Side-chain changes in a nanobody against a bacterial DUF1844 protein

The target, a bacterial DUF1844 domain-containing protein: MAQQQHTDQALFTALLFSLHAAGMQQLGKIMNPLTGEVERDLEQAQATIEMLEMIKRKTAGNLVENENKLLARLLYELQMNYVEEAGKDQKSGTDPTSSGTTTSDTAQDKT

The starting binder, a nanobody: QVQLVESGGGLVQAGGSLTLSCVASGRTLRFMVVGWFRQAPGKEREFVAAINGLDGSTNYADSVKGRFTISRDDAKNTVYLQMNSLKPEETAVYYCAATYAANTPTRAEEYAYWGQGTQVTVSS

Modelled complex:
Amino acid sequence: MAQQQHTDQALFTALLFSLHAAGMQQLGKIMNPLTGEVERDLEQAQATIEMLEMIKRKTAGNLVENENKLLARLLYELQMNYVEEAGKDQKSGTDPTSSGTTTSDTAQDKT
Amino acid sequence: QVQLVESGGGLVQAGGSLTLSCVASGRTLRFMVVGWFRQAPGKEREFVAAINGLDGSTNYADSVKGRFTISRDDAKNTVYLQMNSLKPEETAVYYCAATYAANTPTRAEEYAYWGQGTQVTVSS
Repeated sequence: MAQQQHTDQALFTALLFSLHAAGMQQLGKIMNPLTGEVERDLEQAQATIEMLEMIKRKTAGNLVENENKLLARLLYELQMNYVEEAGKDQKSGTDPTSSGTTTSDTAQDKT
Repeated sequence: QVQLVESGGGLVQAGGSLTLSCVASGRTLRFMVVGWFRQAPGKEREFVAAINGLDGSTNYADSVKGRFTISRDDAKNTVYLQMNSLKPEETAVYYCAATYAANTPTRAEEYAYWGQGTQVTVSS
């Protein structure tokens, strides 16, 4: 019983770090070790975050305190990086602003 | 990209209630902040309410606190604005807006995506 619980804690921790690393890679925050490139795929990053959110829901009430804290921290980090990266796309693309709303060091109108 | 479509506007008596809906397509609102703004004829667009998709936090203009409630249904990719005790001065076109942000911005220029608006008319 206690031996299996320690093994499960180590495996759960390894799973969380593996998903976090995949999400950070998909957000362009770390290099893809297979290609040697920094690549972004925001749709895959969203899916990774949703997977961690699902794990959080299905494990609720069954995690020791350190597992809860780690899951919460890693999930929060991915969520904030996703918002940052998605925010870059909305500002740099042709959709995010009309031509009369730019704020690049010049006077601006509202949208 | 994100397309936002408002619905639920119409004519309502003063003191009445109305529920506005904002349905998104193209991307989930789960990771976005969604806000409602309104614009009466000849006036500037003003903030009404916003909800952050990540943590569910909300922000309301002082003029609507206690009467309006913003909520979301992630399964339907929809944000609602429940408006109670409506006043004639709340007659306006109501706009749904969305953006990626860590907070609940209250300024229209902070929102990247906008719907076409739905008319709300409150008669005396």

The site is helical. The binder's CDR1 loop meets target Gln46, Ile49, Glu50, Glu53 and Tyr82, CDR2 reaches target Gln79, and CDR3 lies against target Tyr82, Ala86 and Gln90. None of these binders has been made or tested, so all structures and binding effects are predictions. Numbering runs sequentially along each chain, not by an antibody scheme. Substitutions are always in the binder, and the residues they touch belong to the target.

What does Thr28Arg/Arg30Phe/Ala101Arg do to the starting design? In CDR1, Thr28 grazes target Gln46 and Arg30 forms a salt bridge with Glu53. In CDR3, Ala101 grazes Val83.

Prediction: The combination is predicted to be helpful, and all three substitutions are carried forward. Arg28 forms a salt bridge with target Glu50, Phe30 rests against Gln46, Ile49 and Tyr82, and Arg101 only brushes Val83. The binder shifts, and its Phe31 trades target Gln46 and Tyr82 for Gln79. An aromatic ring plausibly suits the nonpolar surface of target Ile49 and Tyr82, though the new salt bridge may also contribute.

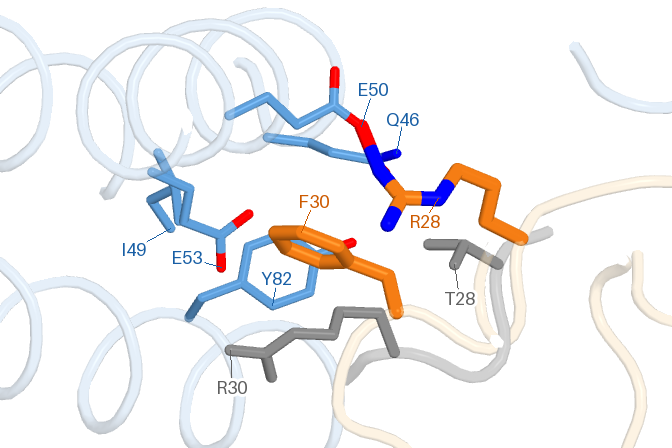
Arg30Phe and Thr28Arg near target Ile49, Glu50, Glu53 and Tyr82, with old side chains overlaid in gray, new ones in orange and target residues in blue. Each close-up shows one of several predicted models, with close polar atoms joined by dashes; the text goes by what most predictions agree on, which may be fewer bonds.

How does Phe31Leu/Ala102His compare with this best design so far? Phe31 lies against target Ile49 and Gln79, while Ala102 in CDR3 hardly reaches Met80 and Val83.

Prediction: This pair is predicted to be helpful, and both substitutions are kept. Leu31 fits against target Gln79, Tyr82 and Val83. His102 contacts Met80, Val83 and Glu84 and hydrogen-bonds to the Met80 backbone. Histidine seems to fill space that alanine leaves empty, but its share cannot be separated from leucine's.

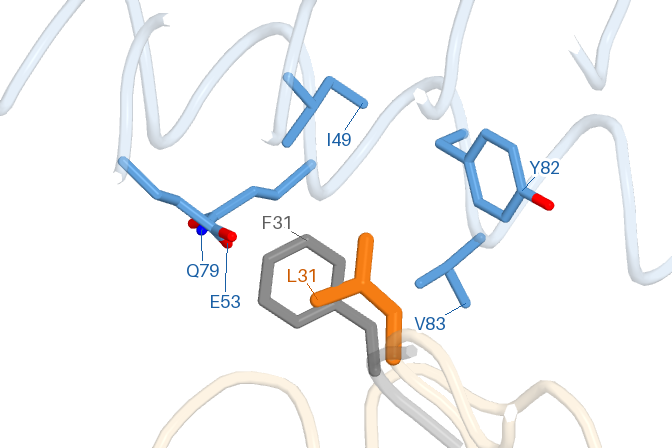
Phe31Leu among target Ile49, Gln79, Tyr82 and Val83.

What happens with Phe30Arg/His102Ala? Phe30 now covers target Gln46, Ile49, Glu50 and Tyr82, and His102 holds Met80, Val83 and Glu84.

Prediction: Restoring these two starting residues is predicted to be harmful, so the best design so far stands. In a shifted pose, Arg30 regains its salt bridge with target Glu53, while Ala102 merely brushes Val83. The salt bridge apparently does not repay the lost ring packing and backbone hydrogen bond.

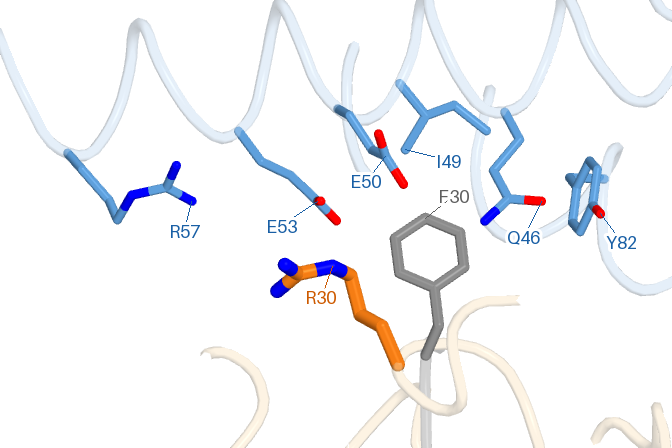
Phe30Arg near target Ile49, Glu53 and Tyr82.

What about Phe30Ala/Thr99Pro/Ala112Gly? Phe30 sits on the patch around target Ile49. In CDR3, Thr99 hydrogen-bonds to target Gln90 and Ala112 rests against it.

Prediction: The variant is predicted to be very harmful and is dropped. It cannot be placed reliably on the target, so its contacts are unknown. Alanine lacks the ring and proline the hydroxyl, and proline and glycine could both alter the shape of CDR3.

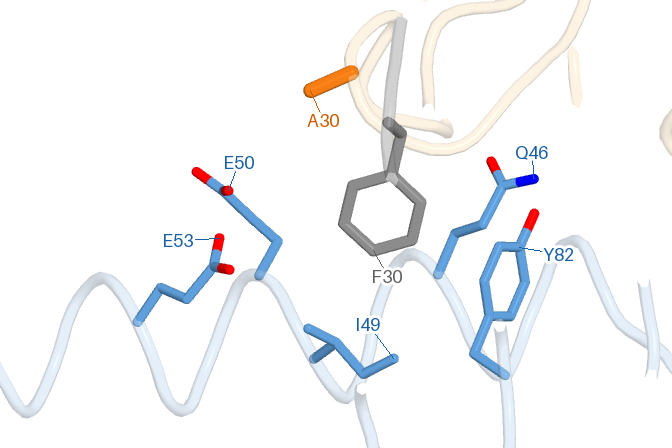
Phe30Ala with target Gln46, Ile49, Glu50 and Tyr82.

How does Phe30Arg/Arg101Leu fare? Phe30 lies against target Ile49, Tyr82 and their neighbors, whereas Arg101 only skims Val83.

Prediction: It is predicted to be strongly harmful, with no dependable binding pose, and is not kept. The loss exceeds that of the other variant containing Phe30Arg, which suggests that binder Arg101 matters more than its faint contact implies.

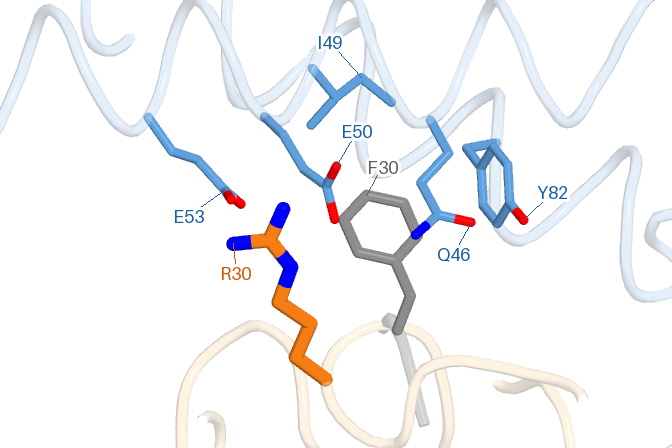
Phe30Arg, overlaid on the earlier pose, near target Ile49, Glu53 and Tyr82.

What follows from Arg28Lys/Leu54Phe/Ala112Leu? In the best design so far, Arg28 only grazes target Gln46, without its earlier salt bridge. Leu54 in CDR2 contacts Tyr76 and Gln79, and Ala112 contacts Gln90.

Prediction: Together these are predicted to be very harmful, and none is retained. Phe54 extends to target Met80 and Val83, Leu112 stays on Gln90, and Lys28 brushes Gln46 and Glu50. However, the binder shifts: its His102 loses the hydrogen bond to Met80, and both His102 and Leu31 lose their packing against Val83. The bulkier side chains may gain contact by displacing better-placed neighbors.

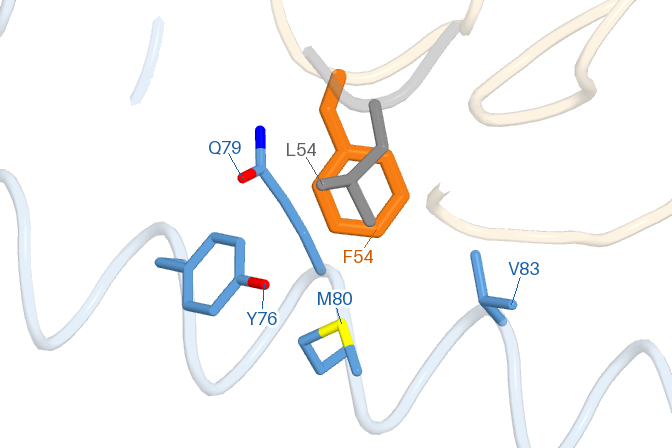
Leu54Phe beside target Tyr76, Gln79, Met80 and Val83.

What is the effect of Leu54Tyr/Thr99Asp? Leu54 leans on target Tyr76 and Gln79, and Thr99 hydrogen-bonds to Gln90.

Prediction: A strongly harmful effect is predicted, and the variant is set aside without a credible pose. Tyrosine may be too large at position 54, as phenylalanine may have been, and aspartate brings negative charge toward an already acidic target.

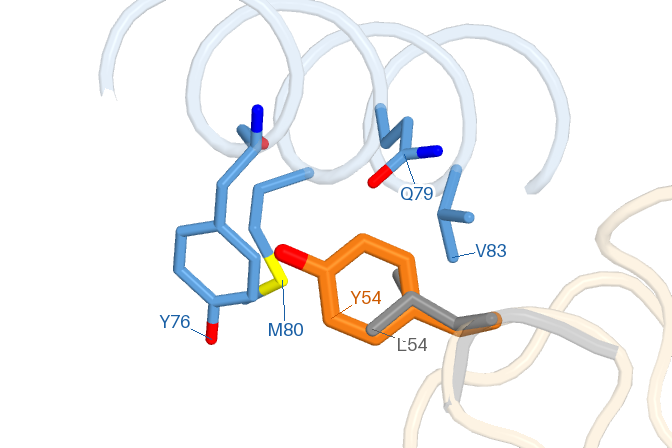
Leu54Tyr, overlaid on the earlier pose, beside target Tyr76, Gln79 and Met80.

What does Phe30His/Leu31Ala/Tyr100Arg do? All three original residues touch target Tyr82. Leu31 also meets Gln79 and Val83, while Tyr100 in CDR3 lies against Ala86 and Gln90, with a backbone hydrogen bond to the latter.

Prediction: This variant is predicted to be very harmful and is discarded. No reliable pose emerges. The likely cost is the hydrophobic cover around target Tyr82, where the side chains become more polar, smaller or charged all at once.

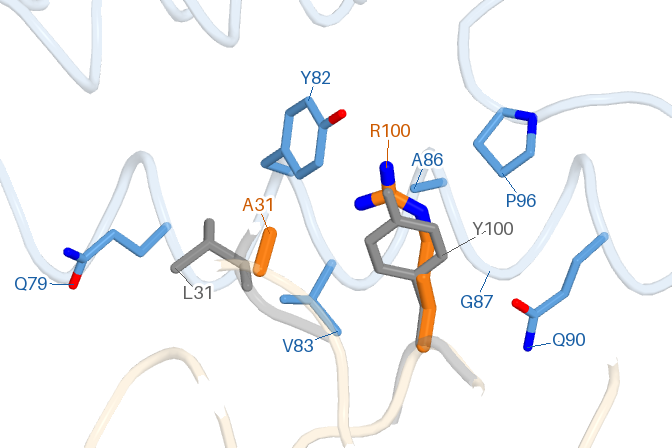
Tyr100Arg and Leu31Ala, overlaid on the earlier pose, near target Gln79, Tyr82, Val83 and Gln90.

How about Arg27His/Arg101Thr? Arg27 in CDR1 has no lasting contact with the target, and Arg101 just reaches Val83.

Prediction: The pair is predicted to be highly harmful and is not adopted. His27 grazes target Gln46 and Tyr82, and Thr101 grazes Val83. As the pose shifts, binder Phe30 leaves Gln46 and Tyr82 and picks up Glu53, and binder Leu31 loses Val83. The arginines' own contacts do not explain the result; their charge may help orient the binder on an acidic surface.

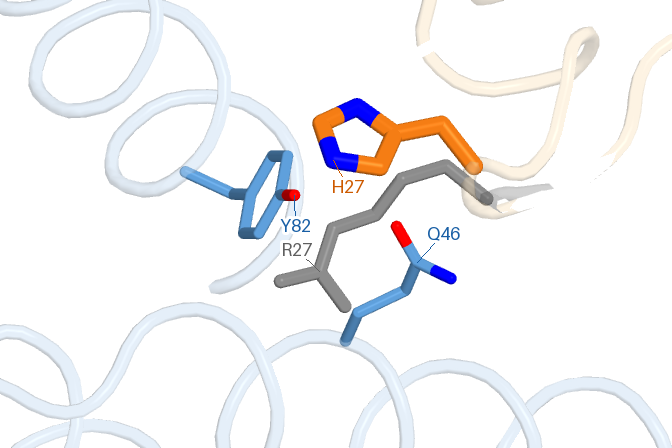
Arg27His near target Gln46 and Tyr82, with the old binder overlaid on the new pose.

What comes of Arg28Val/Thr99Asp/Arg101Ser? The arginines lightly touch target Gln46 and Val83, respectively, and Thr99 hydrogen-bonds to Gln90.

Prediction: The change is predicted to be very harmful and is dropped, its pose unresolved. Removing two positive charges and adding a negative one could weaken attraction to the target, and the Gln90 hydrogen bond may suffer too.

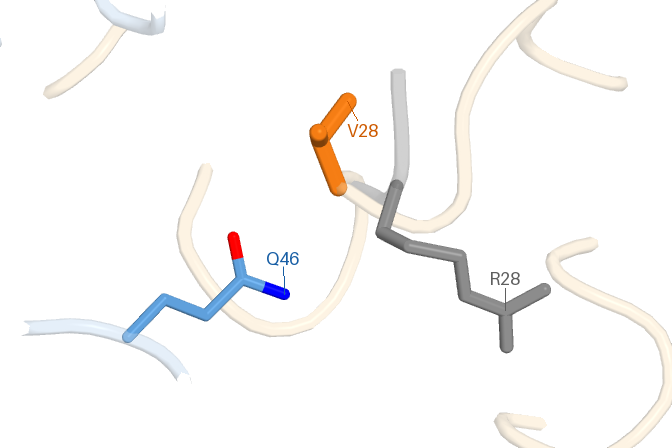
Arg28Val, overlaid on the earlier pose, beside target Gln46.

Where does Arg27Glu/Phe30Val/Tyr100Ile lead? Arg27 has no stable partner, while Phe30 spans target Ile49 and Tyr82, and Tyr100 spans Tyr82, Ala86 and Gln90.

Prediction: These substitutions are predicted to be strongly harmful and are not kept. The binder finds no trustworthy placement. Valine and isoleucine are hydrophobic but may not replace the reach of flat rings, although the charge reversal could equally be responsible.

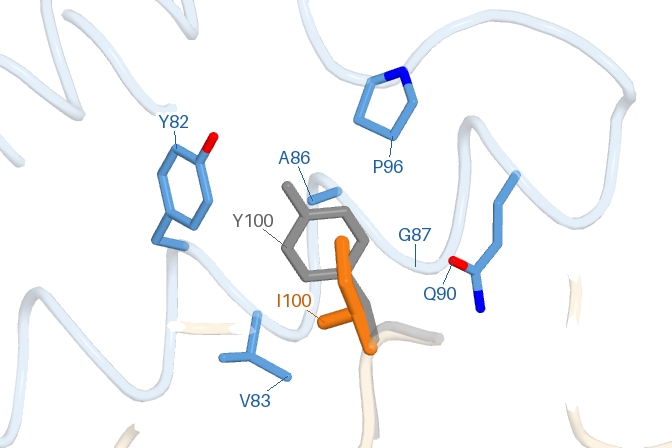
Tyr100Ile, overlaid on the earlier pose, near target Tyr82, Ala86 and Gln90.

What happens with Phe30Asp/Tyr113Leu? Phe30 covers the patch that includes target Ile49 and Glu50, and Tyr113 in CDR3 rests on Gln90.

Prediction: The variant is predicted to be very harmful and is rejected. The binder takes a different pose, with Leu113 against target Val83 and Ala86 and Asp30 making no consistent contact. A carboxylate is probably a poor match for a nonpolar patch bordered by glutamates.

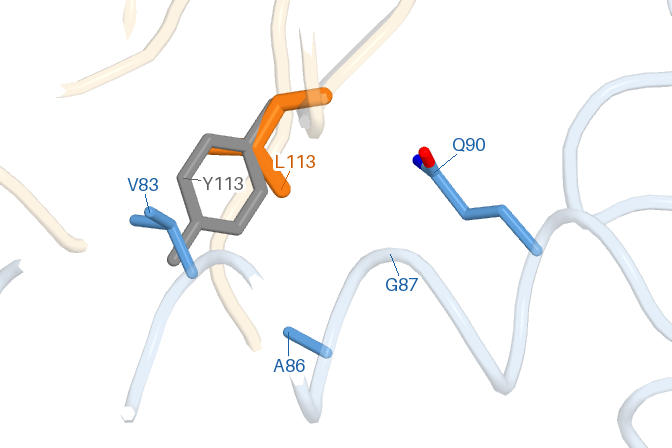
Tyr113Leu near target Val83, Ala86 and Gln90, with the old binder overlaid on the new pose.

What does Phe30Ser/Tyr100Gly bring? Both original rings contact target Tyr82, one from the Ile49 side and the other from the Ala86 side.

Prediction: Removing both is predicted to be highly harmful, and the rings stay. In a different pose, Ser30 hydrogen-bonds to target Glu53 and Gly100 keeps the backbone hydrogen bond to Gln90. These polar contacts appear unable to replace the aromatic packing.

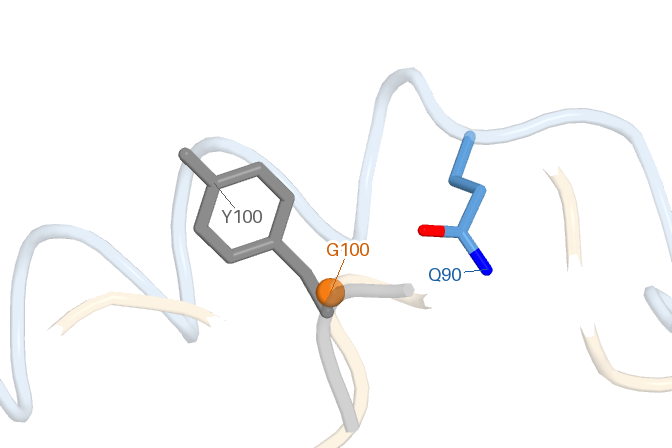
Tyr100Gly beside target Gln90, with the old binder overlaid on the new pose.

How does Tyr100Glu/Arg101His compare? Tyr100 lies along target Tyr82, Ala86 and Gln90, and Arg101 skims Val83.

Prediction: It is predicted to be very harmful and is left behind. Glu100 touches target Val83 and Ala86 and hydrogen-bonds to Gln90, while His101 brushes Val83. The binder shifts so that its Arg27 hydrogen-bonds to target Tyr82, but positions 30 and 100 both stop packing there. That loss, the more negative charge, or both may outweigh the new bonds.

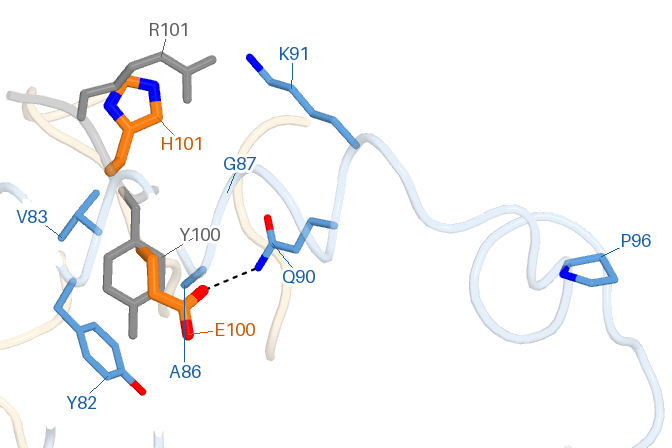
Tyr100Glu and Arg101His near target Tyr82, Val83, Ala86 and Gln90.

What about Phe30Gln/Tyr100Gln/His102Phe? Phe30 and Tyr100 flank target Tyr82, and His102 hydrogen-bonds to the Met80 backbone.

Prediction: The set is predicted to be strongly harmful, yields no clear pose and is dropped. Glutamine lacks a broad nonpolar face, and phenylalanine's side chain cannot make histidine's hydrogen bond, so any of the three could contribute.

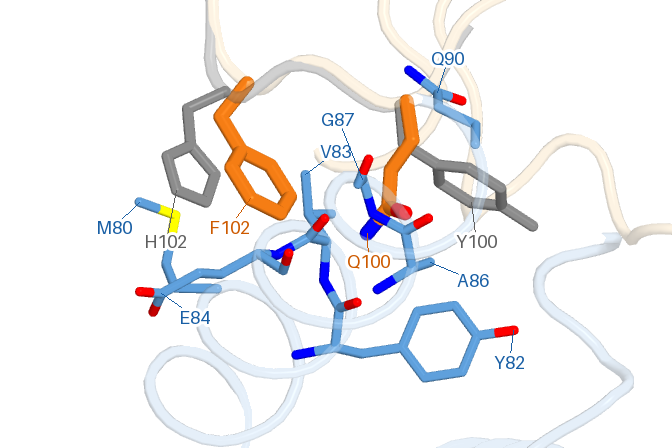
Tyr100Gln and His102Phe, overlaid on the earlier pose, near target Met80, Tyr82, Glu84 and Gln90.

What is the effect of Arg27Asn/Arg101Asn? Arg27 makes no persistent contact, and Arg101 has only a glancing one with target Val83.

Prediction: A very harmful effect is predicted, with no dependable pose, and the arginines remain. Direct contacts again offer no explanation, but the result fits a role for positive charge or for these residues in shaping the loops.

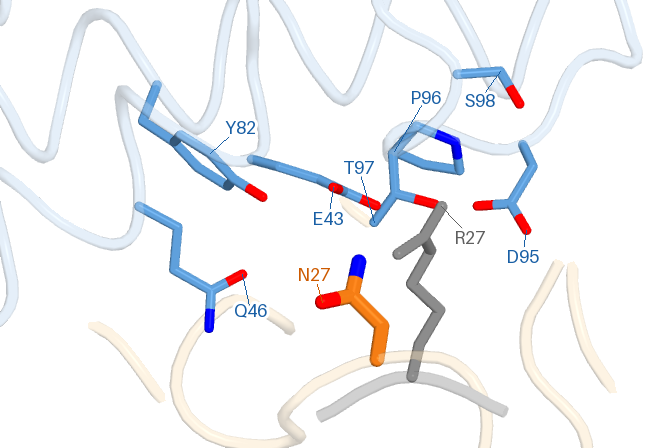
Arg27Asn, overlaid on the earlier pose, with target Glu43, Gln46, Tyr82 and Asp95.

How does Arg27Val/Tyr100His fare? Arg27 lacks a regular partner, while Tyr100 contacts target Tyr82, Ala86 and Gln90.

Prediction: This pair is predicted to be very harmful and is not kept. His100 retains the contacts with target Ala86 and Gln90 and adds a hydrogen bond to Gln90, but no longer packs against Tyr82. The pose shifts, and binder His102 loses Glu84. The smaller ring may fall short of target Tyr82, though the lost arginine could matter as well.

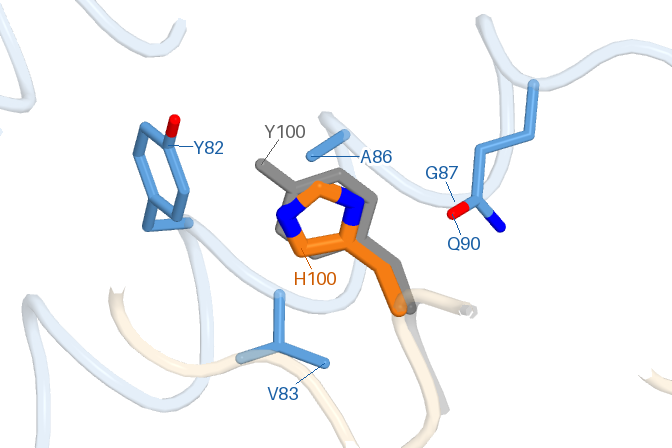
Tyr100His near target Tyr82, Ala86 and Gln90, with the old binder overlaid on the new pose.

The best design overall is the second variant, which differs from the start by Thr28Arg/Arg30Phe/Phe31Leu/Ala101Arg/Ala102His. It is predicted to be far better than the starting design, with moderate confidence in the modelled interface.

Its sequence: QVQLVESGGGLVQAGGSLTLSCVASGRRLFLMVVGWFRQAPGKEREFVAAINGLDGSTNYADSVKGRFTISRDDAKNTVYLQMNSLKPEETAVYYCAATYRHNTPTRAEEYAYWGQGTQVTVSS

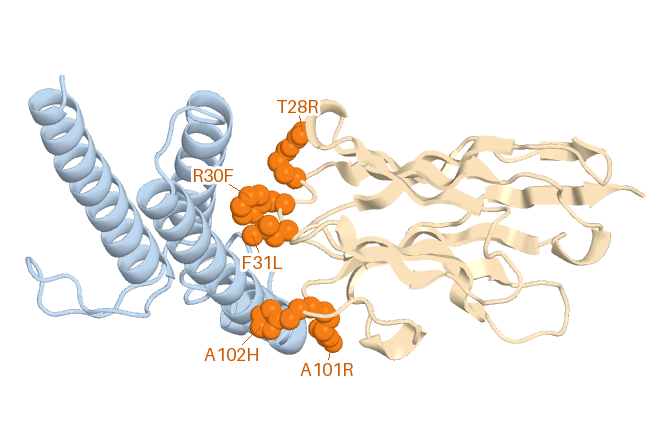
The whole final complex, with the target pale blue, the binder pale orange and side chains that differ from the start as orange spheres.

The predictions favor a binder that surrounds target Tyr82 with hydrophobic side chains: phenylalanine at 30 reaching Ile49, leucine at 31 reaching Gln79 and Val83, and tyrosine at 100 reaching Ala86 and Gln90. They also favor histidine at 102, which both packs and hydrogen-bonds at target Met80, and a medium-sized leucine at 54 against Tyr76 and Gln79. Binder Thr99, Ala112 and Tyr113 complete the interface around target Gln90.

They disfavor small, polar or charged replacements for the rings at 30 and 100, added bulk at 54 and 112, new acidic residues, and removal of the arginines at 27, 28 and 101, even though those touch the target little or not at all. Every variant changes several residues, so each of these preferences is an inference from combinations.